# Mutating a minibinder against a putative addiction module antidote protein

The target was a putative addiction module antidote protein from Sphingomonadaceae.

Target sequence: MLHTGSTQSIQREFDDHEEIIVNYLDSSFETGDPAIIRHTLFQIARAHGMSELARDTGMAREALYRALGENGNPTLNTLLKVAHALGVRLAIKG

Starting minibinder: MSEEFGFHLFRVKRAAGGKVDMEAIHRASEILERRGMGEAYIREALRIVFPDADEERIDELFELYRAVVEEYERRRRRR

Predicted complex (target, then binder):
């Protein structure tokens, strides 16, 4: 599958940026590990832009860093606000 | 260079194919977070994410990682 050294394959991957973000977060949830999930969400939040995310969630930027950063313990409300601001819906698969 | 190391490693793993091991990606990203973005540390992180890769493969993956980061930075600058 990988086209190592193929710029065209890499460029197509980049064009699906939002799909990649969803897959990354989904993969973290499959682990069931809160530390991995929080860290993954933090990476996505930083990629989005923490100041922009703060505006979109209505949270203080410092509150986002505390919730998502090292040793954070985000509330369910915080998780849902952040996910919605990032354009991600959380759903249960049965 | 961007500090979203886990995201970059995830993209490299997705591009290279195979099943993603998020525990490995997390451990590898912690190395980069603690030690920085030096080539040796990036190669160490890649060996964690790709434990069966030989050195020639690691060379290829390193170049892919650099391309992933470059594209990410280019996308951010256009904003």
């Amino acid at each position: 599958m990988l086209h190592t050294g193929s710029t065209q394959s890499i460029q197509r991957e980049f064009d699906d940026h939002e799909e990649i973000i969803v897959n990354y977060l989904d993969s973290s949830f499959e682990t069931g590990d809160p530390a991995i999930i929080r860290h993954t969400l933090f990476q996505i939040a930083r990629a989005h832009g923490m100041s922009e995310l703060a505006r979109d969630t209505g949270m203080a930027r410092e509150a986002l860093y505390r919730a998502l950063g090292e040793n954070g313990n985000p509330t369910l409300n915080t998780l849902l606000k952040v996910a919605h601001a990032l354009g991600v819906r959380l759903a249960i698969k049965g | 260079m961007s500090e979203e190391f886990g995201f970059h490693l995830f993209r490299v793993k997705r591009a290279a194919g195979g099943k993603v091991d998020m525990e490995a990606i997390h451990r590898a990203s912690e190395i980069l977070e603690r030690r920085g973005m030096g080539e040796a540390y990036i190669r160490e992180a890649l060996r964690i994410v790709f434990p069966d890769a030989d050195e020639e493969r690691i060379d290829e993956l390193f170049e892919l990682y650099r391309a992933v980061v470059e594209e990410y930075e280019r996308r951010r600058r256009r904003r």

All structures and binding outcomes here came from prediction, and none was measured.

## 1. F5S and E71T

Next to the parent sequence, the F5S/E71T mutant was predicted to bind far worse. In the binder's first helix, F5 had only grazed target Q43, while E71 in the fourth had packed on target F14. With both shortened, the model found no convincing complex, leaving the cause unclear.

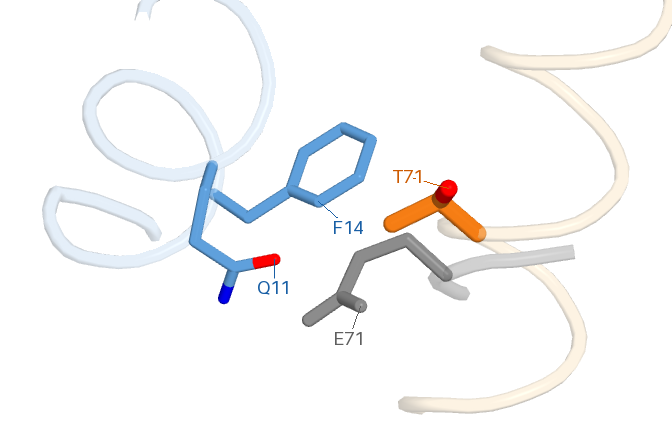
E71T overlaid on the parent's pose near Q11 and F14, with the old side chain gray, the new one orange and target residues blue. Throughout, dashed lines are the polar contacts of just the one model drawn; the description keeps to bonds found in a majority of the models.

## 2. R75D

The predicted effect of R75D on binding was roughly neutral. The long arginine in helix 4 had lain against target F14 and H17, whereas the short aspartate made no lasting contact. That packing seemed dispensable here, and the parent was kept.

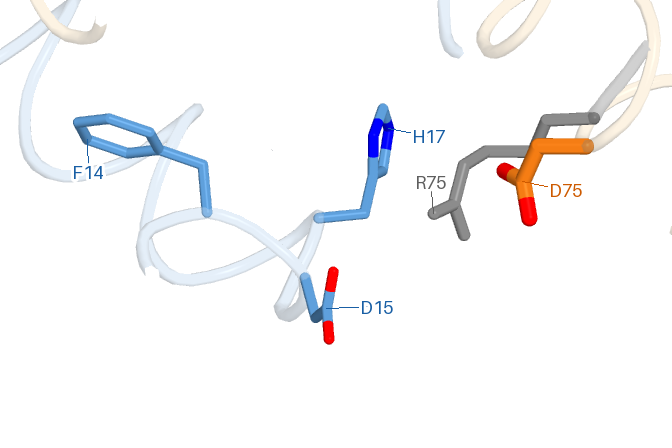
R75D beside target F14, D15 and H17.

## 3. F10L and E23L

The F10L/E23L mutant fell far short of the parent in the prediction. Binder F10, in helix 1, had packed against target I20, N23 and Y24, and E23, in helix 2, against target I36. Both replacements were hydrophobic, yet the mutant could not be docked reliably.

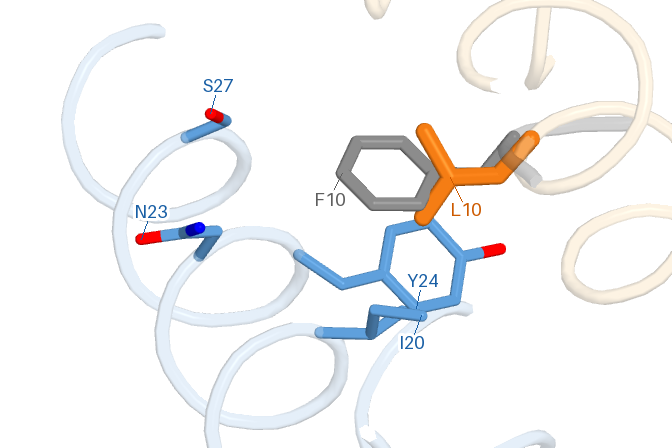
F10L among target I20, N23, Y24 and S27.

## 4. F10L and E23S

The modelled interaction suffered badly with F10L and E23S. A small polar serine facing target I36 did no more than leucine had to produce a dependable pose. Suspicion fell on the shared F10L, though losing the glutamate could also have mattered.

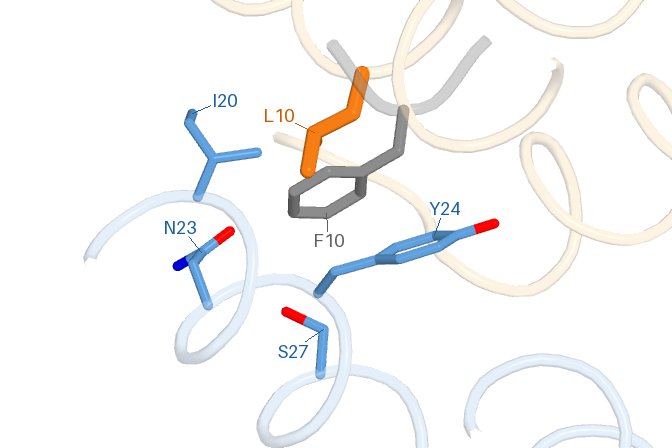
F10L, from the F10L/E23S mutant, near target I20, N23, Y24 and S27.

## 5. E23A and L61R

For the E23A/L61R mutant, computed binding was much poorer. Alanine removed most of the side chain that had met target I36, while L61 in helix 4 had made no regular target contact. No trustworthy pose emerged. If that leucine helped hold the binder's helices together, a charged replacement may have disturbed the fold.

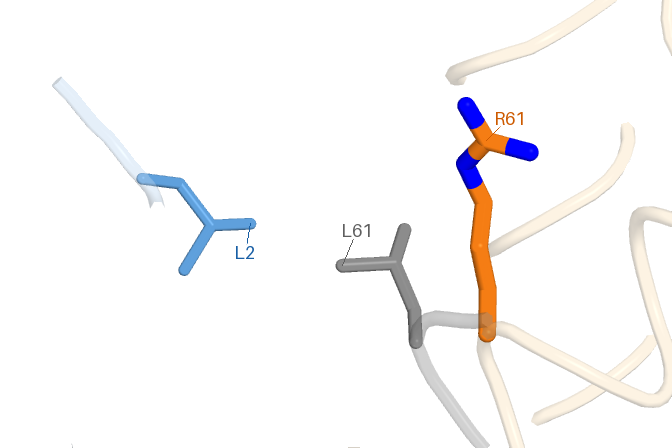
L61R overlaid on the parent's pose near target L2.

## 6. R57I and L61R

The R57I/L61R mutant was expected to bind far worse, again without a credible pose. Binder R57, also in helix 4, had merely brushed target L2, so lost contacts explained little. L61R was common to both of these losses but was never tested alone.

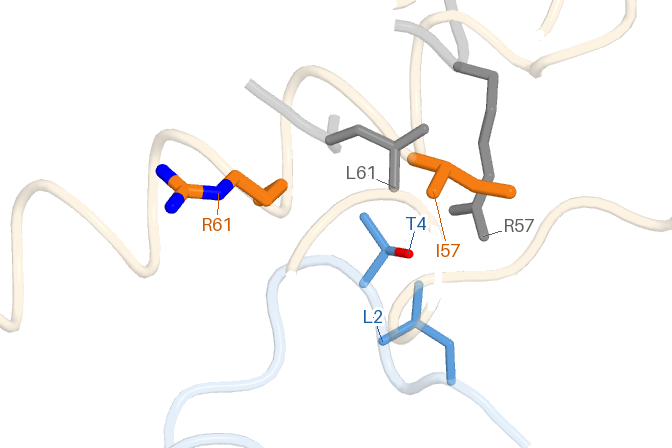
R57I and L61R overlaid on the parent's pose near target L2 and T4.

## 7. F10L

Compared with the parent, F10L alone was predicted to bind far worse. This one mutation left no reliable pose, enough to account for mutants 3 and 4. Leucine is hydrophobic but lacks a broad, flat ring, which the surface formed by target I20, N23 and Y24 apparently needed.

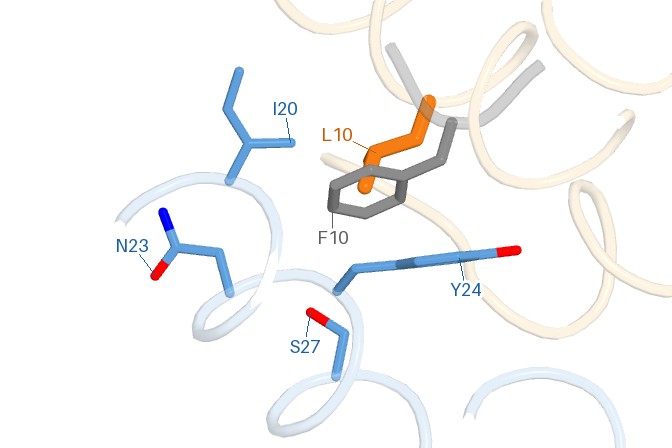
The single mutation F10L facing target I20, N23, Y24 and S27.

## 8. L64I

The computed effect of L64I was favorable. In helix 4, leucine had packed on target I10, while isoleucine met target L2 instead, and binder F7 gained a contact with target I44. Isoleucine branches closer to the backbone, which may have helped the binder settle against these nonpolar side chains. This mutant became the parent sequence.

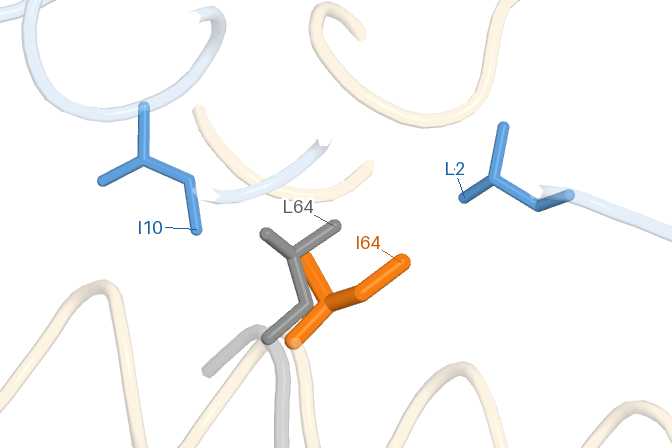
L64I with target L2 and I10.

## 9. S29Y and E71D

The S29Y/E71D mutant underperformed the new parent by a wide predicted margin. Serine in helix 2 had scarcely reached target H39, whereas tyrosine packed on H39 and Q43. The shorter D71 kept target F14 but lost I10.

The binder also shifted, giving up its E3 salt bridge to target R46, its F5 backbone hydrogen bond to target Q43 and its F7 packing on target I20. The new contacts seemed a poor exchange.

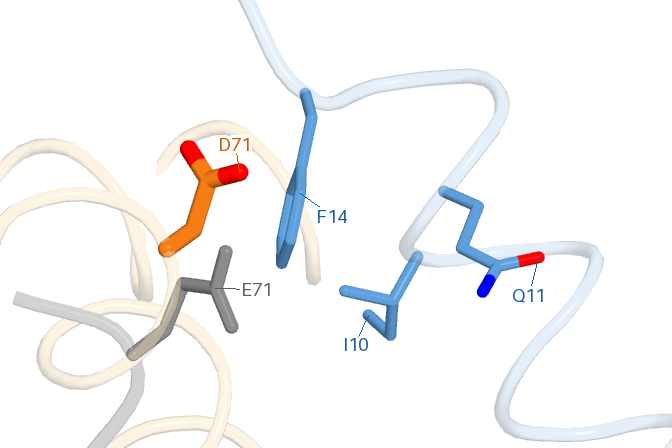
E71D near target I10, Q11 and F14.

## 10. S29Y and A67L

The predicted interaction deteriorated sharply with S29Y and A67L. Binder Y29 packed on target H39, and L67 in helix 4 pressed on target I10, which alanine had hardly touched. But the pose moved again, and binder E4, F5 and F7 lost their contacts with target R46, Q43 and I44, respectively. Two shifted poses with Y29 suggested that the ring was too bulky there.

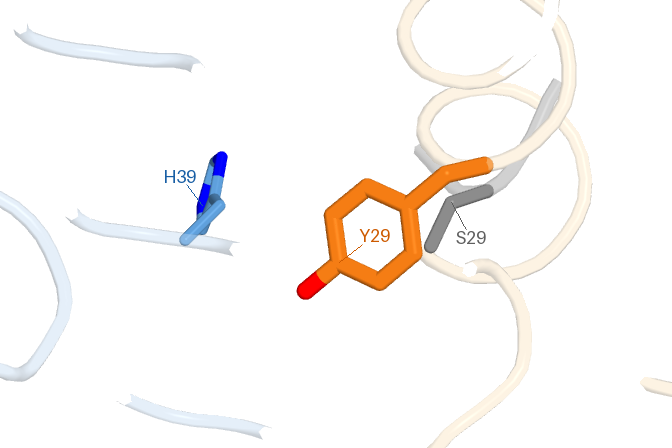
S29Y beside target H39.

## 11. F7L and Y72Q

For the F7L/Y72Q mutant, modelled binding was weaker. Binder F7, in helix 1, had packed on target I20, Y24, I44 and A47. Leucine covered only I21 and Y24, though its backbone kept a hydrogen bond to Y24 and added one to Q43. In helix 4, Q72 retained the tyrosine's contact with target F14 but not with A47.

Binder R11 gained hydrogen bonds to target E13 and H17, but the E4 packing on target R46 and the F5 bond to target Q43 disappeared. Either lost ring could have been responsible.

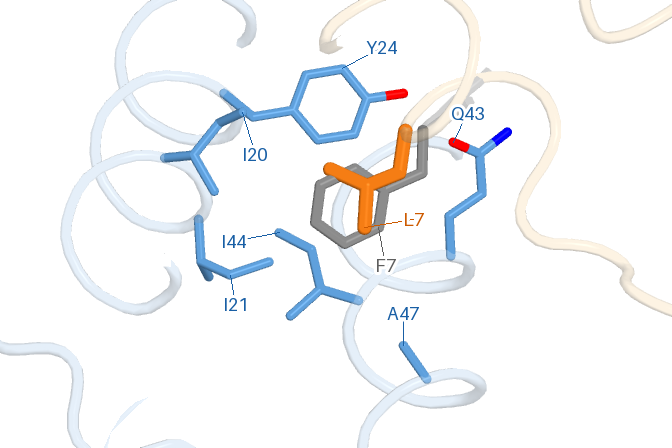
F7L among target I20, I21, Y24, Q43, I44 and A47.

## 12. G6S and A67L

The G6S/A67L mutant was expected to bind worse. Glycine in helix 1 had offered only a backbone hydrogen bond to target Q43, while serine bonded to both Y24 and Q43. Binder L67 again packed on target I10. The same E4, F5 and F7 contacts vanished as in mutant 10, hinting that the shared A67L unsettled the binder's N-terminal end.

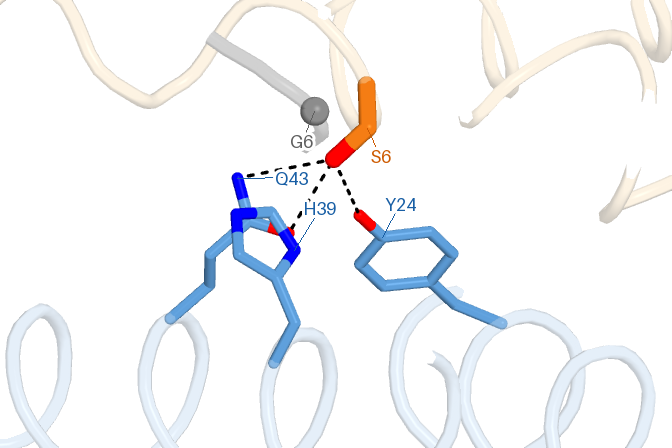
G6S near target Y24, H39 and Q43.

## 13. S29Y and Y72Q

Against the parent, the S29Y/Y72Q mutant was predicted to bind much more weakly. It added bulk beside target H39 and removed the ring that had packed on target F14 and A47. Without a reliable pose, the two effects could not be separated.

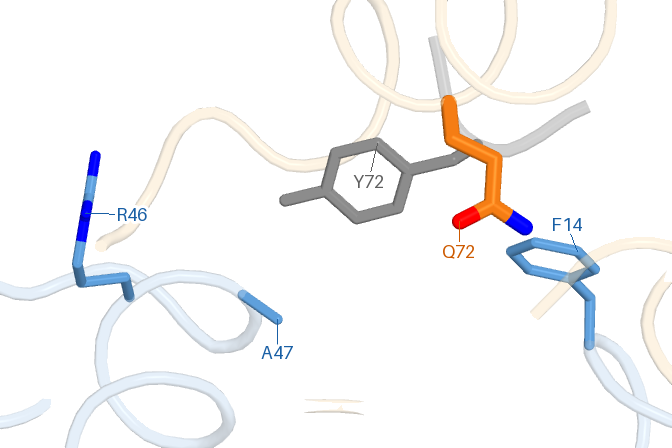
Y72Q overlaid on the parent's pose near target F14, R46 and A47.

## 14. G6S and F7L

Together, G6S and F7L had a favorable predicted effect. Binder S6 kept glycine's backbone bond to target Q43, packed against that residue and added a hydrogen bond to target Y24. Binder L7 gave up the phenylalanine's packing on target I20, I44 and A47, but stayed against Y24, with backbone bonds to both Y24 and Q43.

The richer hydrogen bonding plausibly outweighed the lost packing, although neither mutation was tested alone. Their earlier partners, Y72Q and A67L, now looked the likelier culprits in mutants 11 and 12. Both G6S and F7L joined L64I in the parent sequence.

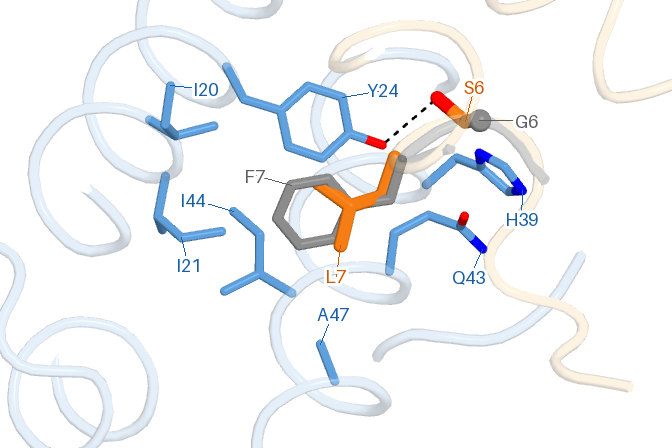
G6S and F7L with target I20, I21, Y24, H39, Q43, I44 and A47.

## 15. E71D and Y72Q

The E71D/Y72Q mutant trailed the updated parent badly in the model. Binder D71 lost target I10, and Q72 left target F14 and only skimmed H17 and A47. Nearby, binder R75 lost its packing on target F14 and its salt bridge to D15, while binder E4 traded its salt bridge to target R46 for contacts with A47. Helix 4 appeared to have loosened its hold around target F14.

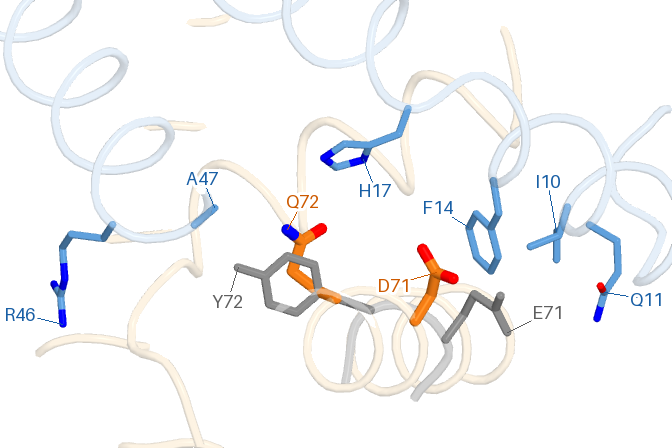
E71D and Y72Q near target I10, Q11, F14, H17, R46 and A47.

## 16. E3Q

The predicted interaction was essentially unaffected by E3Q. Glutamate in the binder's N-terminal loop had formed a salt bridge with target R46, while neutral glutamine just grazed Q43 and R46. Binder E4 also paired with that arginine and may have made the bridge redundant. The parent stayed unchanged.

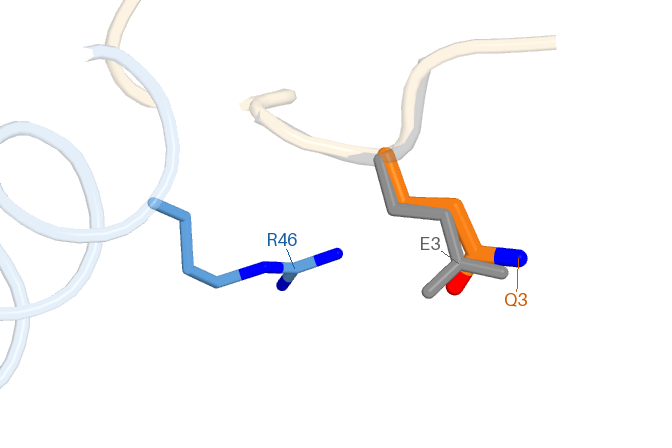
E3Q beside target R46.

## 17. A15L and E71D

For the A15L/E71D mutant, computed binding was about the same. In helix 1, alanine had barely reached target I10 and E13, whereas leucine packed on both and on F14. Binder D71 again lost target I10, and binder Y72 lost target F14. The leucine may have compensated on that hydrophobic patch, or E71D may simply have cost little. Neither was carried forward.

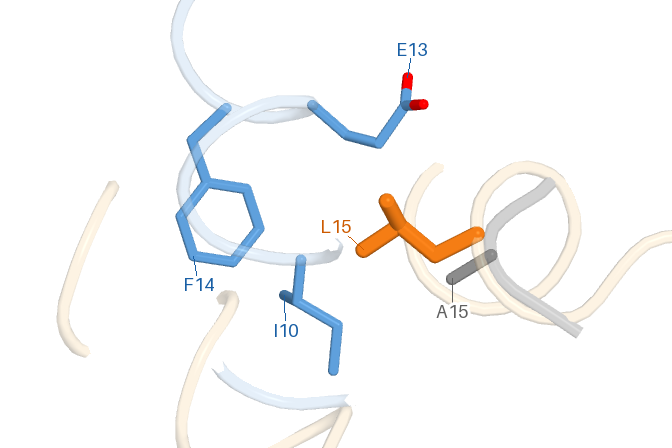
A15L against target I10, E13 and F14.

## 18. E23H and E71D

The E23H/E71D mutant was expected to bind worse. Histidine kept the glutamate's packing on target T31 and I36, so the main losses lay along helix 4. Binder D71 let go of target I10, Y72 and R75 stopped packing on target F14, and the R75 salt bridge to target D15 broke. This pointed tentatively to E71D, now without a leucine at binder position 15 to cover for it.

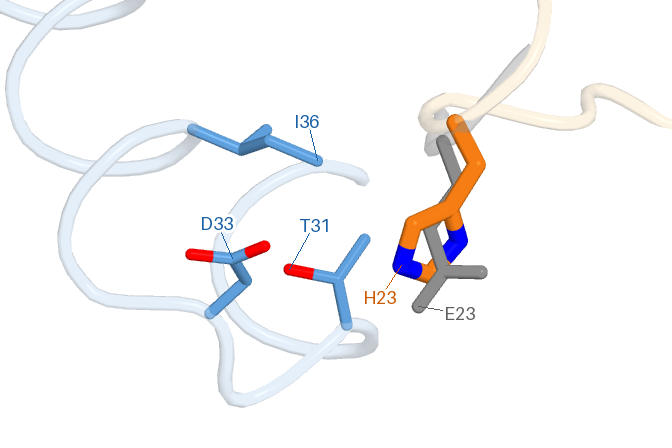
E23H near target T31, D33 and I36.

## 19. R11K and Y72Q

Relative to the parent, the R11K/Y72Q mutant was predicted to bind far worse. Arginine in helix 1 had packed on target F14 and hydrogen-bonded to H17. Lysine kept the charge but, lacking the flat guanidinium group, did neither and rested on target I20. Binder Q72 again slipped off target F14, and the E4 salt bridge to target R46 was lost. Stripping two partners from target F14 was probably costly.

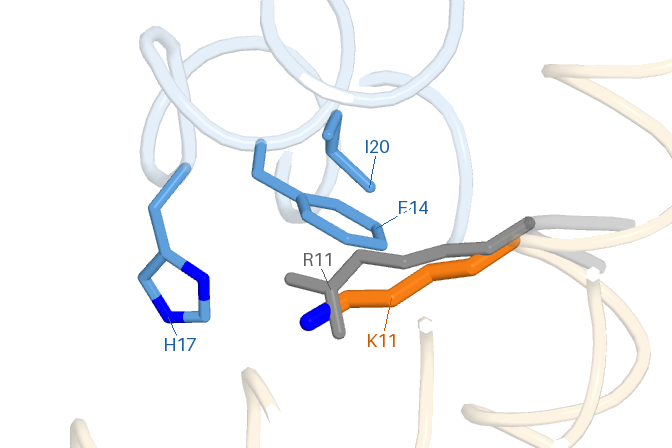
R11K near target F14, H17 and I20.

## What the target wants from a binder

The best design was mutant 14, carrying G6S, F7L and L64I. It had a confidently modelled interface and was predicted to bind far better than the starting design.

Final sequence: MSEEFSLHLFRVKRAAGGKVDMEAIHRASEILERRGMGEAYIREALRIVFPDADEERIDELFEIYRAVVEEYERRRRRR

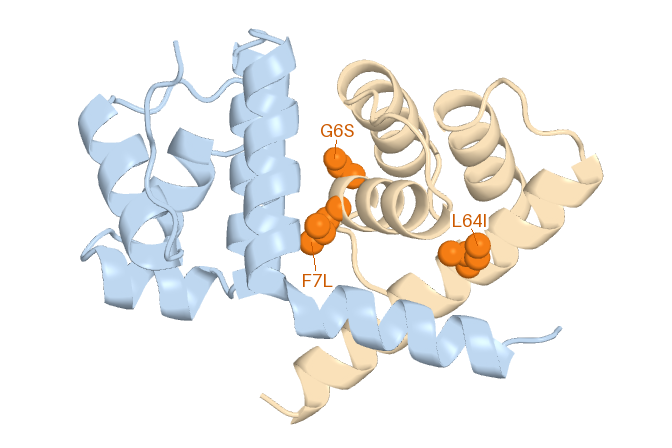
The final complex, with the target pale blue, the binder pale orange and the mutated side chains as orange spheres.

The predictions favored a binder anchored by helix 1. The clearest requirement was the aromatic F10 against target I20, N23 and Y24, where leucine could not substitute. Beside it, a small hydroxyl side chain at position 6 and leucine at 7 worked as a pair, hydrogen-bonding to target Y24 and Q43. In helix 2, binder M22, E23 and H26 covered a surface running from target Y24 to H39.

Around target F14, the predictions favored long or aromatic side chains, with binder R11, E71 and Y72 joining the nonpolar V68. Isoleucine was preferred to leucine at binder position 64, although it made no steady target contact in the final model. Binder E3 and R75 could each be replaced with little predicted change.

Besides F10L, the mutations to avoid were S29Y, L61R, A67L and Y72Q. Every mutant carrying one was predicted to bind worse, though these four were only tested in pairs. Extra bulk at 29 or 67 added local packing but came with losses at the binder's N-terminal end, so the models favored keeping both positions small.